# Nanobody replacements against a Rhodomicrobium DUF2141 protein

The target is a DUF2141 domain-containing protein from Rhodomicrobium.

Target sequence: MSVRILPAAAAAFLGCGLASAAAAADLTIAIDGLRSDKGEVKLCVFSAETSNKAAFPDCVTGRPVKQGSAVIRGGKVVVTYSSLKPGVYAVASIHDENGDGKLGTNLVGIPTEGIGVSNNPTLFGKPDFAKSAFEIAGNTRIAITAKYFF

Starting nanobody, numbered sequentially along the chain: QVQLVESVGGLVQPGDSLRLSCAASGPTFSIILIAWFRQVPGKEREFVSHIFASGSTEYADSVEGRFTISRDSAKRTVYLQMNTLAPEDTAAYYCAAFTPKPDSSNPFDWAASWGQGTLVTVSS

Every structure and binding outcome described here is computed, not measured.

## L33G + F52L + A53G

This mutant shrinks three nanobody side chains. L33 in CDR1 rests on target F124, while in CDR2, F52 lies against target F149 and A53 shares a backbone hydrogen bond with it. The mutant is predicted to bind more weakly than the starting design and has no reliable pose. Two glycines may cost packing and loosen the loops, but the effects cannot be separated.

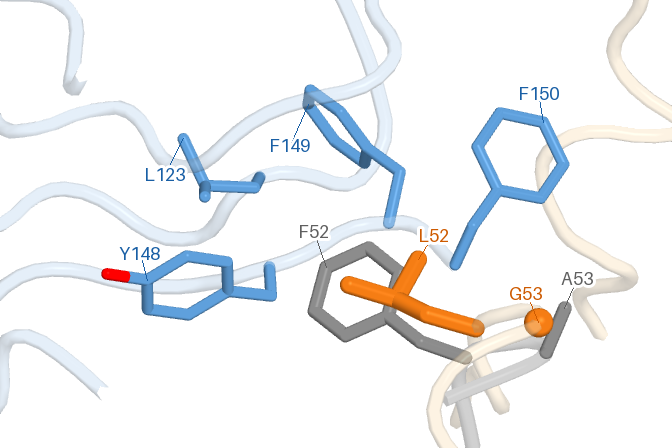
F52L and A53G near target Y148, F149 and F150, with old side chains in gray, new ones in orange and target residues in blue. These views use one predicted model apiece and draw its polar contacts as dashes; the text follows the consensus of the predictions, so the two can differ.

## A35H + F52L + P107G

Nanobody A35, at the end of CDR1, grazes target F124, F52 contacts target F149, and P107 in CDR3 leans on target L103. Replacing them together is predicted to destabilize the complex, and the model cannot place the binder with confidence. Histidine might crowd F124, or glycine might make CDR3 too flexible, though no single replacement can be blamed.

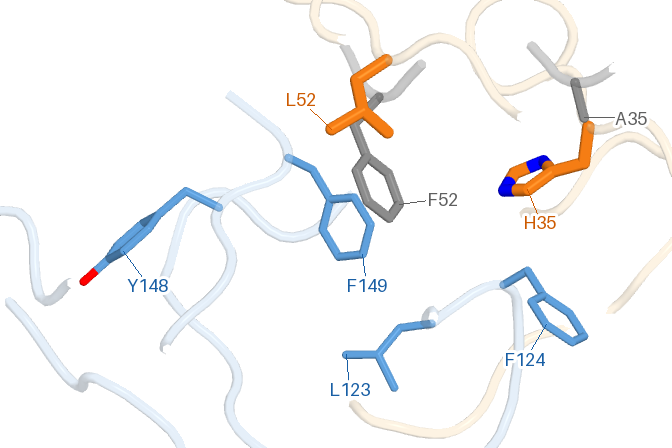
F52L and A35H with target L123, F124, Y148 and F149.

## F108N

F108 in CDR3 nestles among target L103, I115, G125, K126, P127 and F149, and its backbone hydrogen-bonds to that of K126. With asparagine here, computed binding goes down and the pose becomes uncertain. Asparagine could still make the backbone bond, so the likelier problem is that a small polar amide cannot fill this mostly nonpolar hollow.

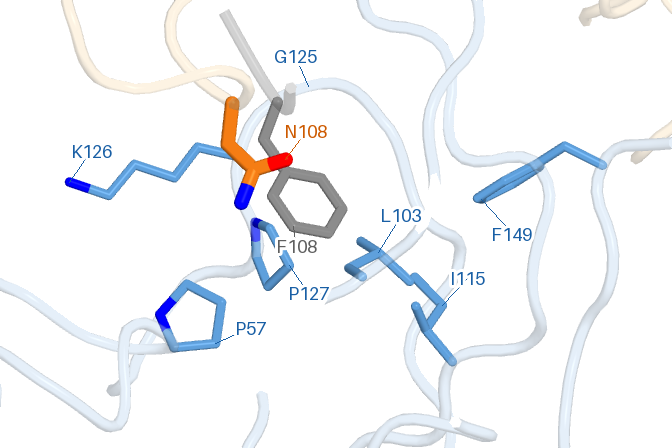
F108N among target L103, I115, K126, P127 and their neighbors.

## E58N

E58 in CDR2 lies against target T122 and K147, forming a salt bridge with the lysine. The asparagine mutant comes out behind the starting design in the prediction. No dependable pose shows its contacts, but a shorter, neutral side chain cannot form the salt bridge, which suggests that the charge pair matters.

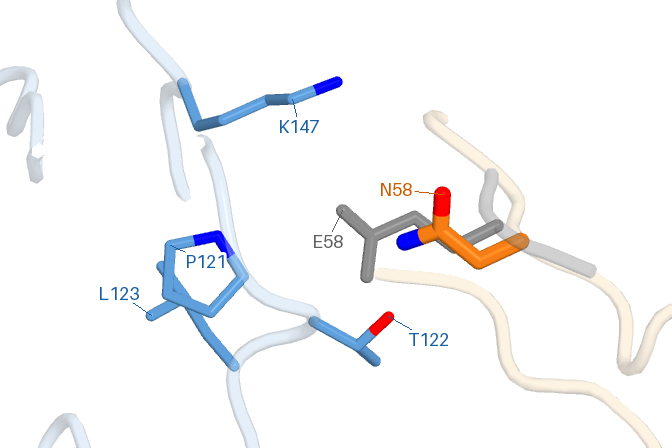
E58N beside target T122 and K147.

## S30G

S30 in CDR1 only brushes target V108 and I110. Glycine is predicted to be harmless, with no clear gain, so the starting design remains the best design so far. G30 keeps a faint contact with I110, while nanobody F108 loses its contact with target L103. The serine side chain probably contributes little at this edge of the interface.

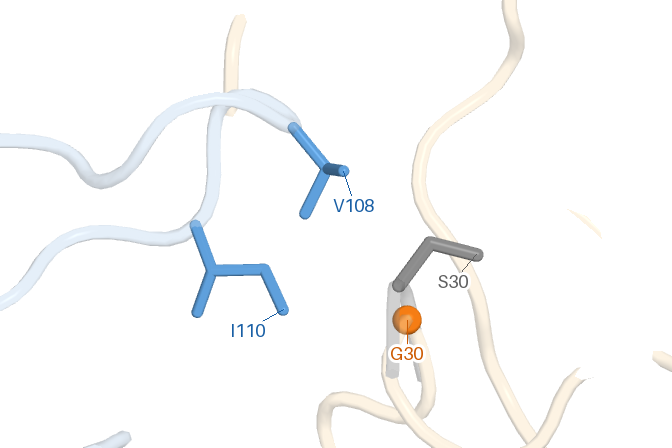
S30G next to target V108 and I110.

## S54T

S54 in CDR2 sits against the target's last residues, Y148, F149 and F150. It hydrogen-bonds to the backbone of Y148, and its own backbone pairs with that of F149. Threonine is predicted to be harmful, leaving no trustworthy pose. Since the hydroxyl is retained, the likely cause is the added methyl group, which branches close to the backbone where the two chains meet.

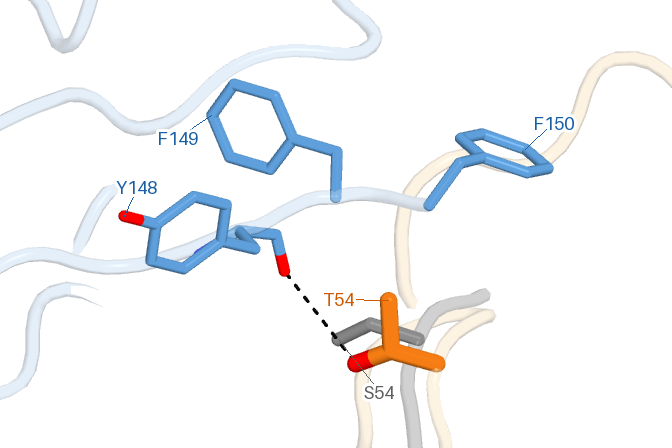
S54T against target Y148, F149 and F150.

## I31Y + F98V + W110T

I31 in CDR1 makes glancing contact with target I110. In CDR3, F98 presses on target F124, and W110 covers target F124, G125 and F149. This mutant is predicted to bind more weakly than the starting design, and its placement is unresolved. Removing two aromatic rings from around F124 is a plausible cause, although the new tyrosine may also contribute.

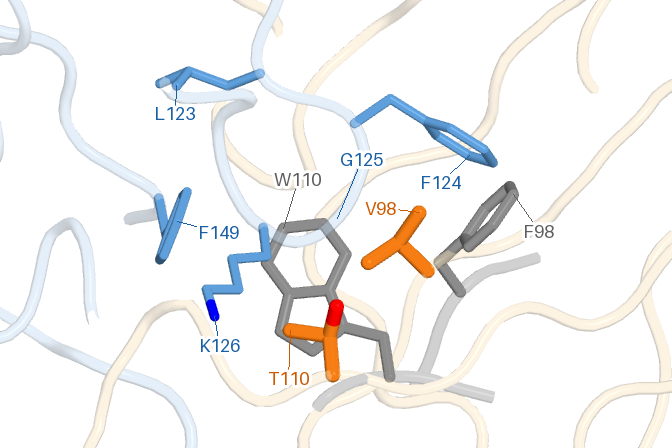
W110T and F98V around target F124, G125 and F149.

## F52L

Here the only change is to CDR2 residue F52, whose ring lies against target F149. Computed binding goes up sharply, and this mutant becomes the best design so far.

L52 still contacts F149. Elsewhere, nanobody W110 gains a contact with target P111, while nanobody H50 loses target F124 and nanobody F108 loses target F149. The smaller leucine may preserve a nonpolar contact while letting its neighbors settle, though these changes do not fully explain so large a gain. The two earlier mutants containing F52L were therefore probably held back by their other replacements.

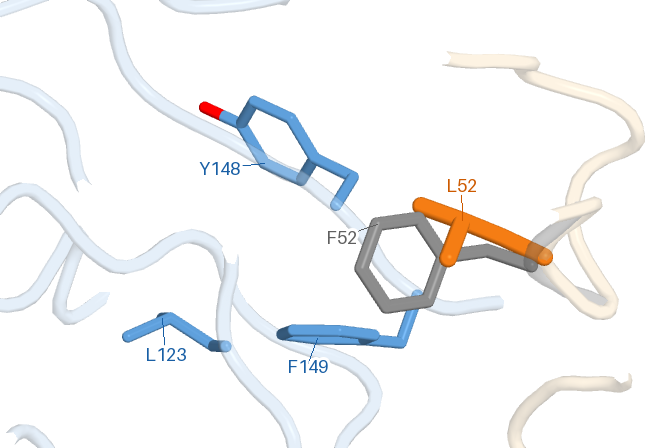
F52L with target L123, Y148 and F149.

## F29S + I32L + P102E

These replacements are made on the F52L design. In CDR1, F29 rests on target V108 and I32 on target I110 and F149; P102 in CDR3 has no lasting contact. The mutant comes out far behind in the prediction.

The pose shifts. S29 merely skims target F150, L32 meets target P111, F149 and F150, and E102 finds no steady partner. Nanobody A53 gains target F150 and P107 gains target I110, but P100 leaves target G109 and I110, and F108 leaves target L103. A poorer fit to the target's V108 to I110 loop may underlie the loss.

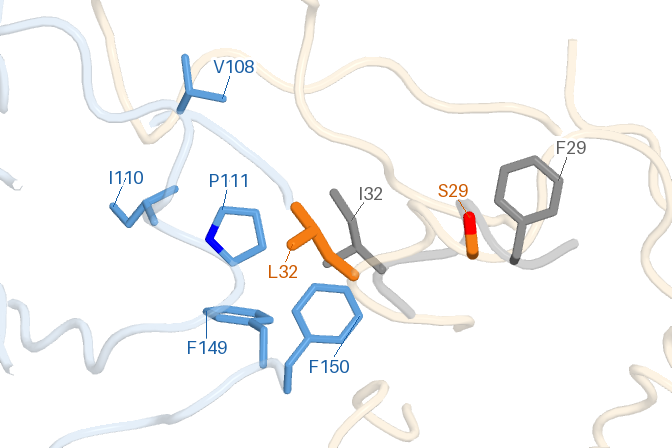
I32L and F29S near target V108, I110, P111, F149 and F150.

## S54N + N106D + A111S

In the F52L design, S54 hydrogen-bonds to the backbones of target Y148 and F149 and touches F149 and F150. N106 and A111 in CDR3 make no steady contact. The combination is predicted to stabilize the complex, and all three replacements join F52L in the best design so far.

N54 keeps the same interactions as serine, and D106 and S111 remain without steady partners, so the contacts do not explain the gain or show which replacement provides it. Still, asparagine is accommodated here whereas threonine was not, consistent with branching next to the backbone being the obstacle.

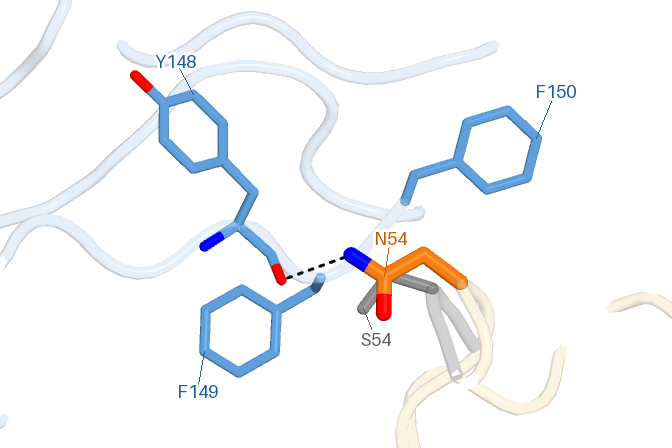
S54N alongside target Y148, F149 and F150.

## I32V + P100Q + F108T

In the updated design, CDR1 residue I32 contacts target I110, P111 and F149. In CDR3, P100 lies on target G109 and I110, and F108 fills the hollow formed by target P57, L103, I115, G125, K126 and P127. The replacements are predicted to destabilize the complex severely, and no convincing pose emerges. Losing the F108 ring is a likely contributor given F108N, but the other two changes may add to the damage.

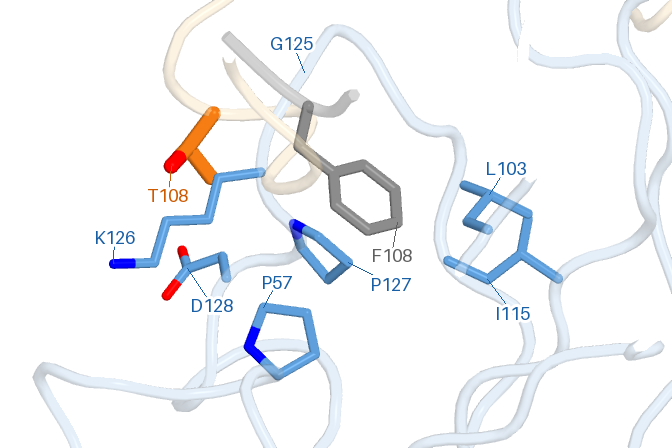
F108T, laid onto the earlier design's pose, among target P57, L103, I115, K126 and P127.

## I32L + N54S + W110G

Nanobody I32 touches target I110, P111 and F149, N54 holds the target's C-terminal backbone, and W110 spans target P111, F124, G125 and F149. This mutant is predicted to bind much more weakly than the best design so far.

S54 keeps the hydrogen bonds, but L32 loses target I110 and G110 makes no steady contact. Target F124 now meets nanobody A35 and A96 and parts from F47, perhaps adjusting to the space the tryptophan leaves. Nanobody P100 loses target G109 and I110, as in the earlier mutant with I32L. The missing indole is the leading suspect, though it is not tested alone here.

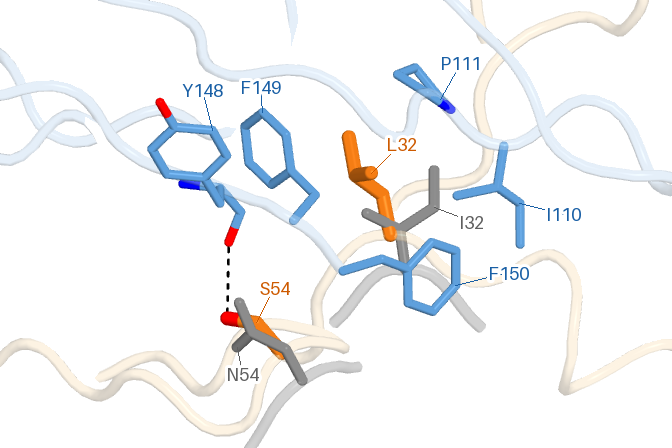
N54S and I32L with target I110, P111, Y148, F149 and F150.

## W110F

This replacement puts a smaller aromatic ring at CDR3 position 110, where tryptophan touches target P111, F124, G125 and F149. Computed binding drops steeply, and the binder cannot be placed reliably. Aromatic character alone seems insufficient: the full indole is probably needed to reach these separate stretches of the target at once.

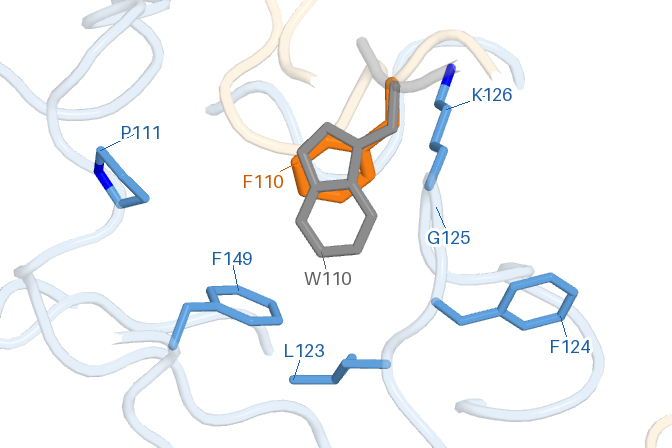
W110F amid target P111, F124, G125 and F149.

## L33G

In the best design so far, L33 in CDR1 contacts both target F124 and F149. Removing its side chain is predicted to be very harmful. G33 has no steady contact with the target, and the other contacts persist. The likely cost is a gap beside the two phenylalanines, possibly along with a more flexible backbone.

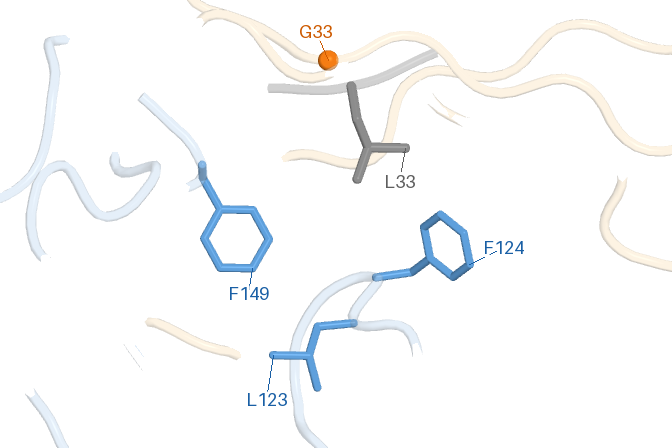
L33G beside target L123, F124 and F149.

## N54S + F98R + W110F

Nanobody N54 bonds to the backbones of target Y148 and F149, F98 rests on target F124, and W110 bridges target P111, F124, G125 and F149. The mutant falls far behind in the prediction, with no well-defined pose. W110F alone already causes a large loss, so the other effects are unclear, although a charged arginine would be expected to suit the nonpolar surroundings of F124 poorly.

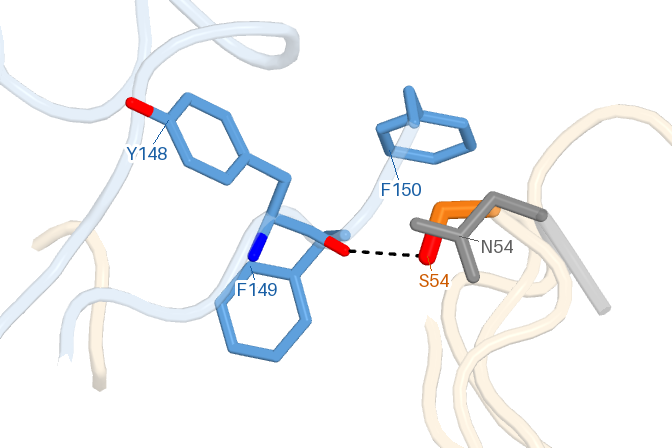
N54S next to target Y148, F149 and F150.

## W110H

Histidine offers a ring nitrogen, like the CDR3 tryptophan that lies across target P111, F124, G125 and F149, but is smaller and more polar. The replacement is predicted to destabilize the complex greatly, and the resulting contacts cannot be trusted. Together with W110F, this suggests that the position depends on a broad nonpolar surface.

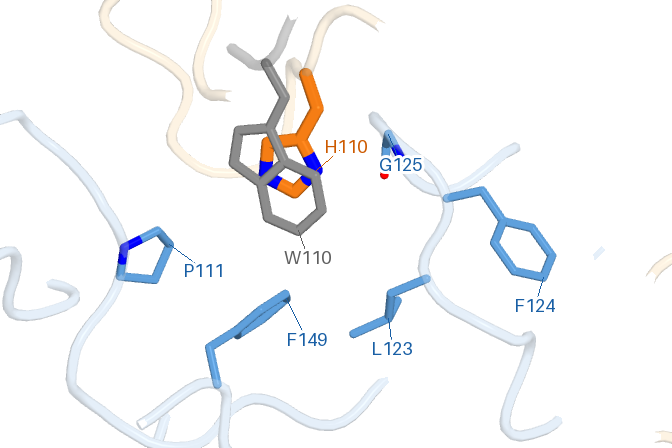
W110H near target P111, F124, G125 and F149.

## L52E

L52 in CDR2 now lies against target K147 as well as F149. With glutamate in its place, the nanobody is predicted to bind far more weakly.

E52 forms a salt bridge with K147 and still touches F149. However, nanobody A53 loses its backbone hydrogen bond to target F149, F47 loses target T122, and F108 loses target L103. Nanobody E58 already pairs with K147, so a second carboxylate probably adds too little to offset placing a charge against a nonpolar ring and disturbing the backbone pairing.

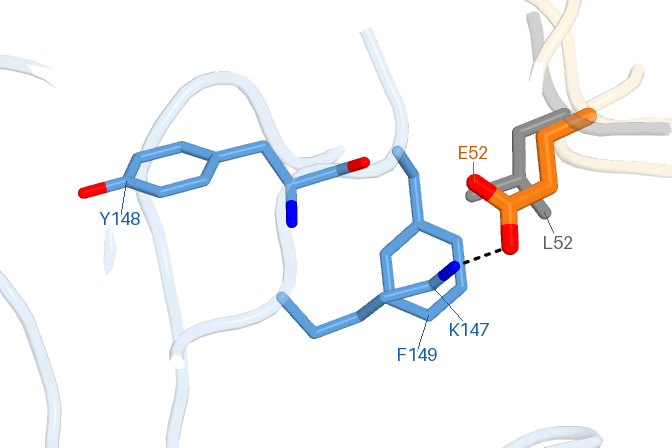
L52E with target K147, Y148 and F149.

## Final design: F52L + S54N + N106D + A111S

The best design overall is predicted to bind far more tightly than the starting nanobody, and its interface is modelled with confidence.

Final sequence: QVQLVESVGGLVQPGDSLRLSCAASGPTFSIILIAWFRQVPGKEREFVSHILANGSTEYADSVEGRFTISRDSAKRTVYLQMNTLAPEDTAAYYCAAFTPKPDSSDPFDWSASWGQGTLVTVSS

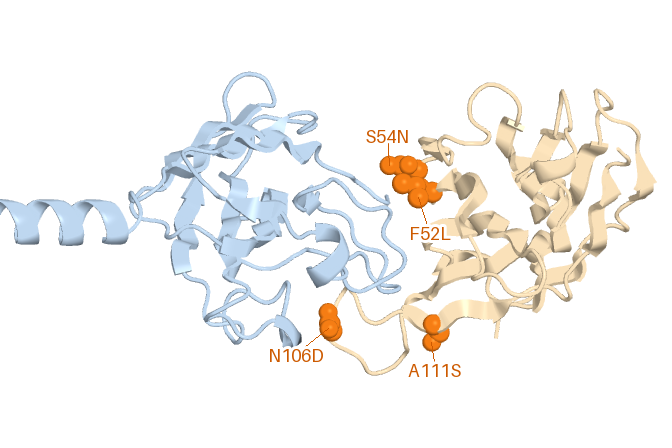
The final complex, with the target in pale blue, the nanobody in pale orange and side chains that differ from the start as orange spheres.

## What the predictions favor for this target

The predictions favor a binder that wraps nonpolar side chains around two target loop residues, F124 and F149. Nanobody L33, H50, F98 and W110, with framework F37 and F47, surround F124, while I32, L33, L52 and W110 meet F149. Single replacements support tryptophan at 110, leucine at 33, and phenylalanine at 108 for the hollow lined by target L103, I115 and P127. At 52, leucine is strongly preferred to phenylalanine or glutamate. Nanobody F29, I32 and P100 cover the target's V108 to P111 loop and seem worth keeping, though they change only in combinations.

The favored polar contacts lie mainly in CDR2: backbone pairing of residues 53 and 54 with target F149, asparagine or serine at 54 to bond to the backbone of target Y148, and glutamate at 58 opposite target K147. Position 30 tolerates glycine, and D106 and S111 have no separately established benefit.

The predictions argue against shrinking nanobody L33, F108 or W110, placing threonine at 54, trading E58 for a shorter neutral residue, or putting an acid at 52, even though it gains a salt bridge.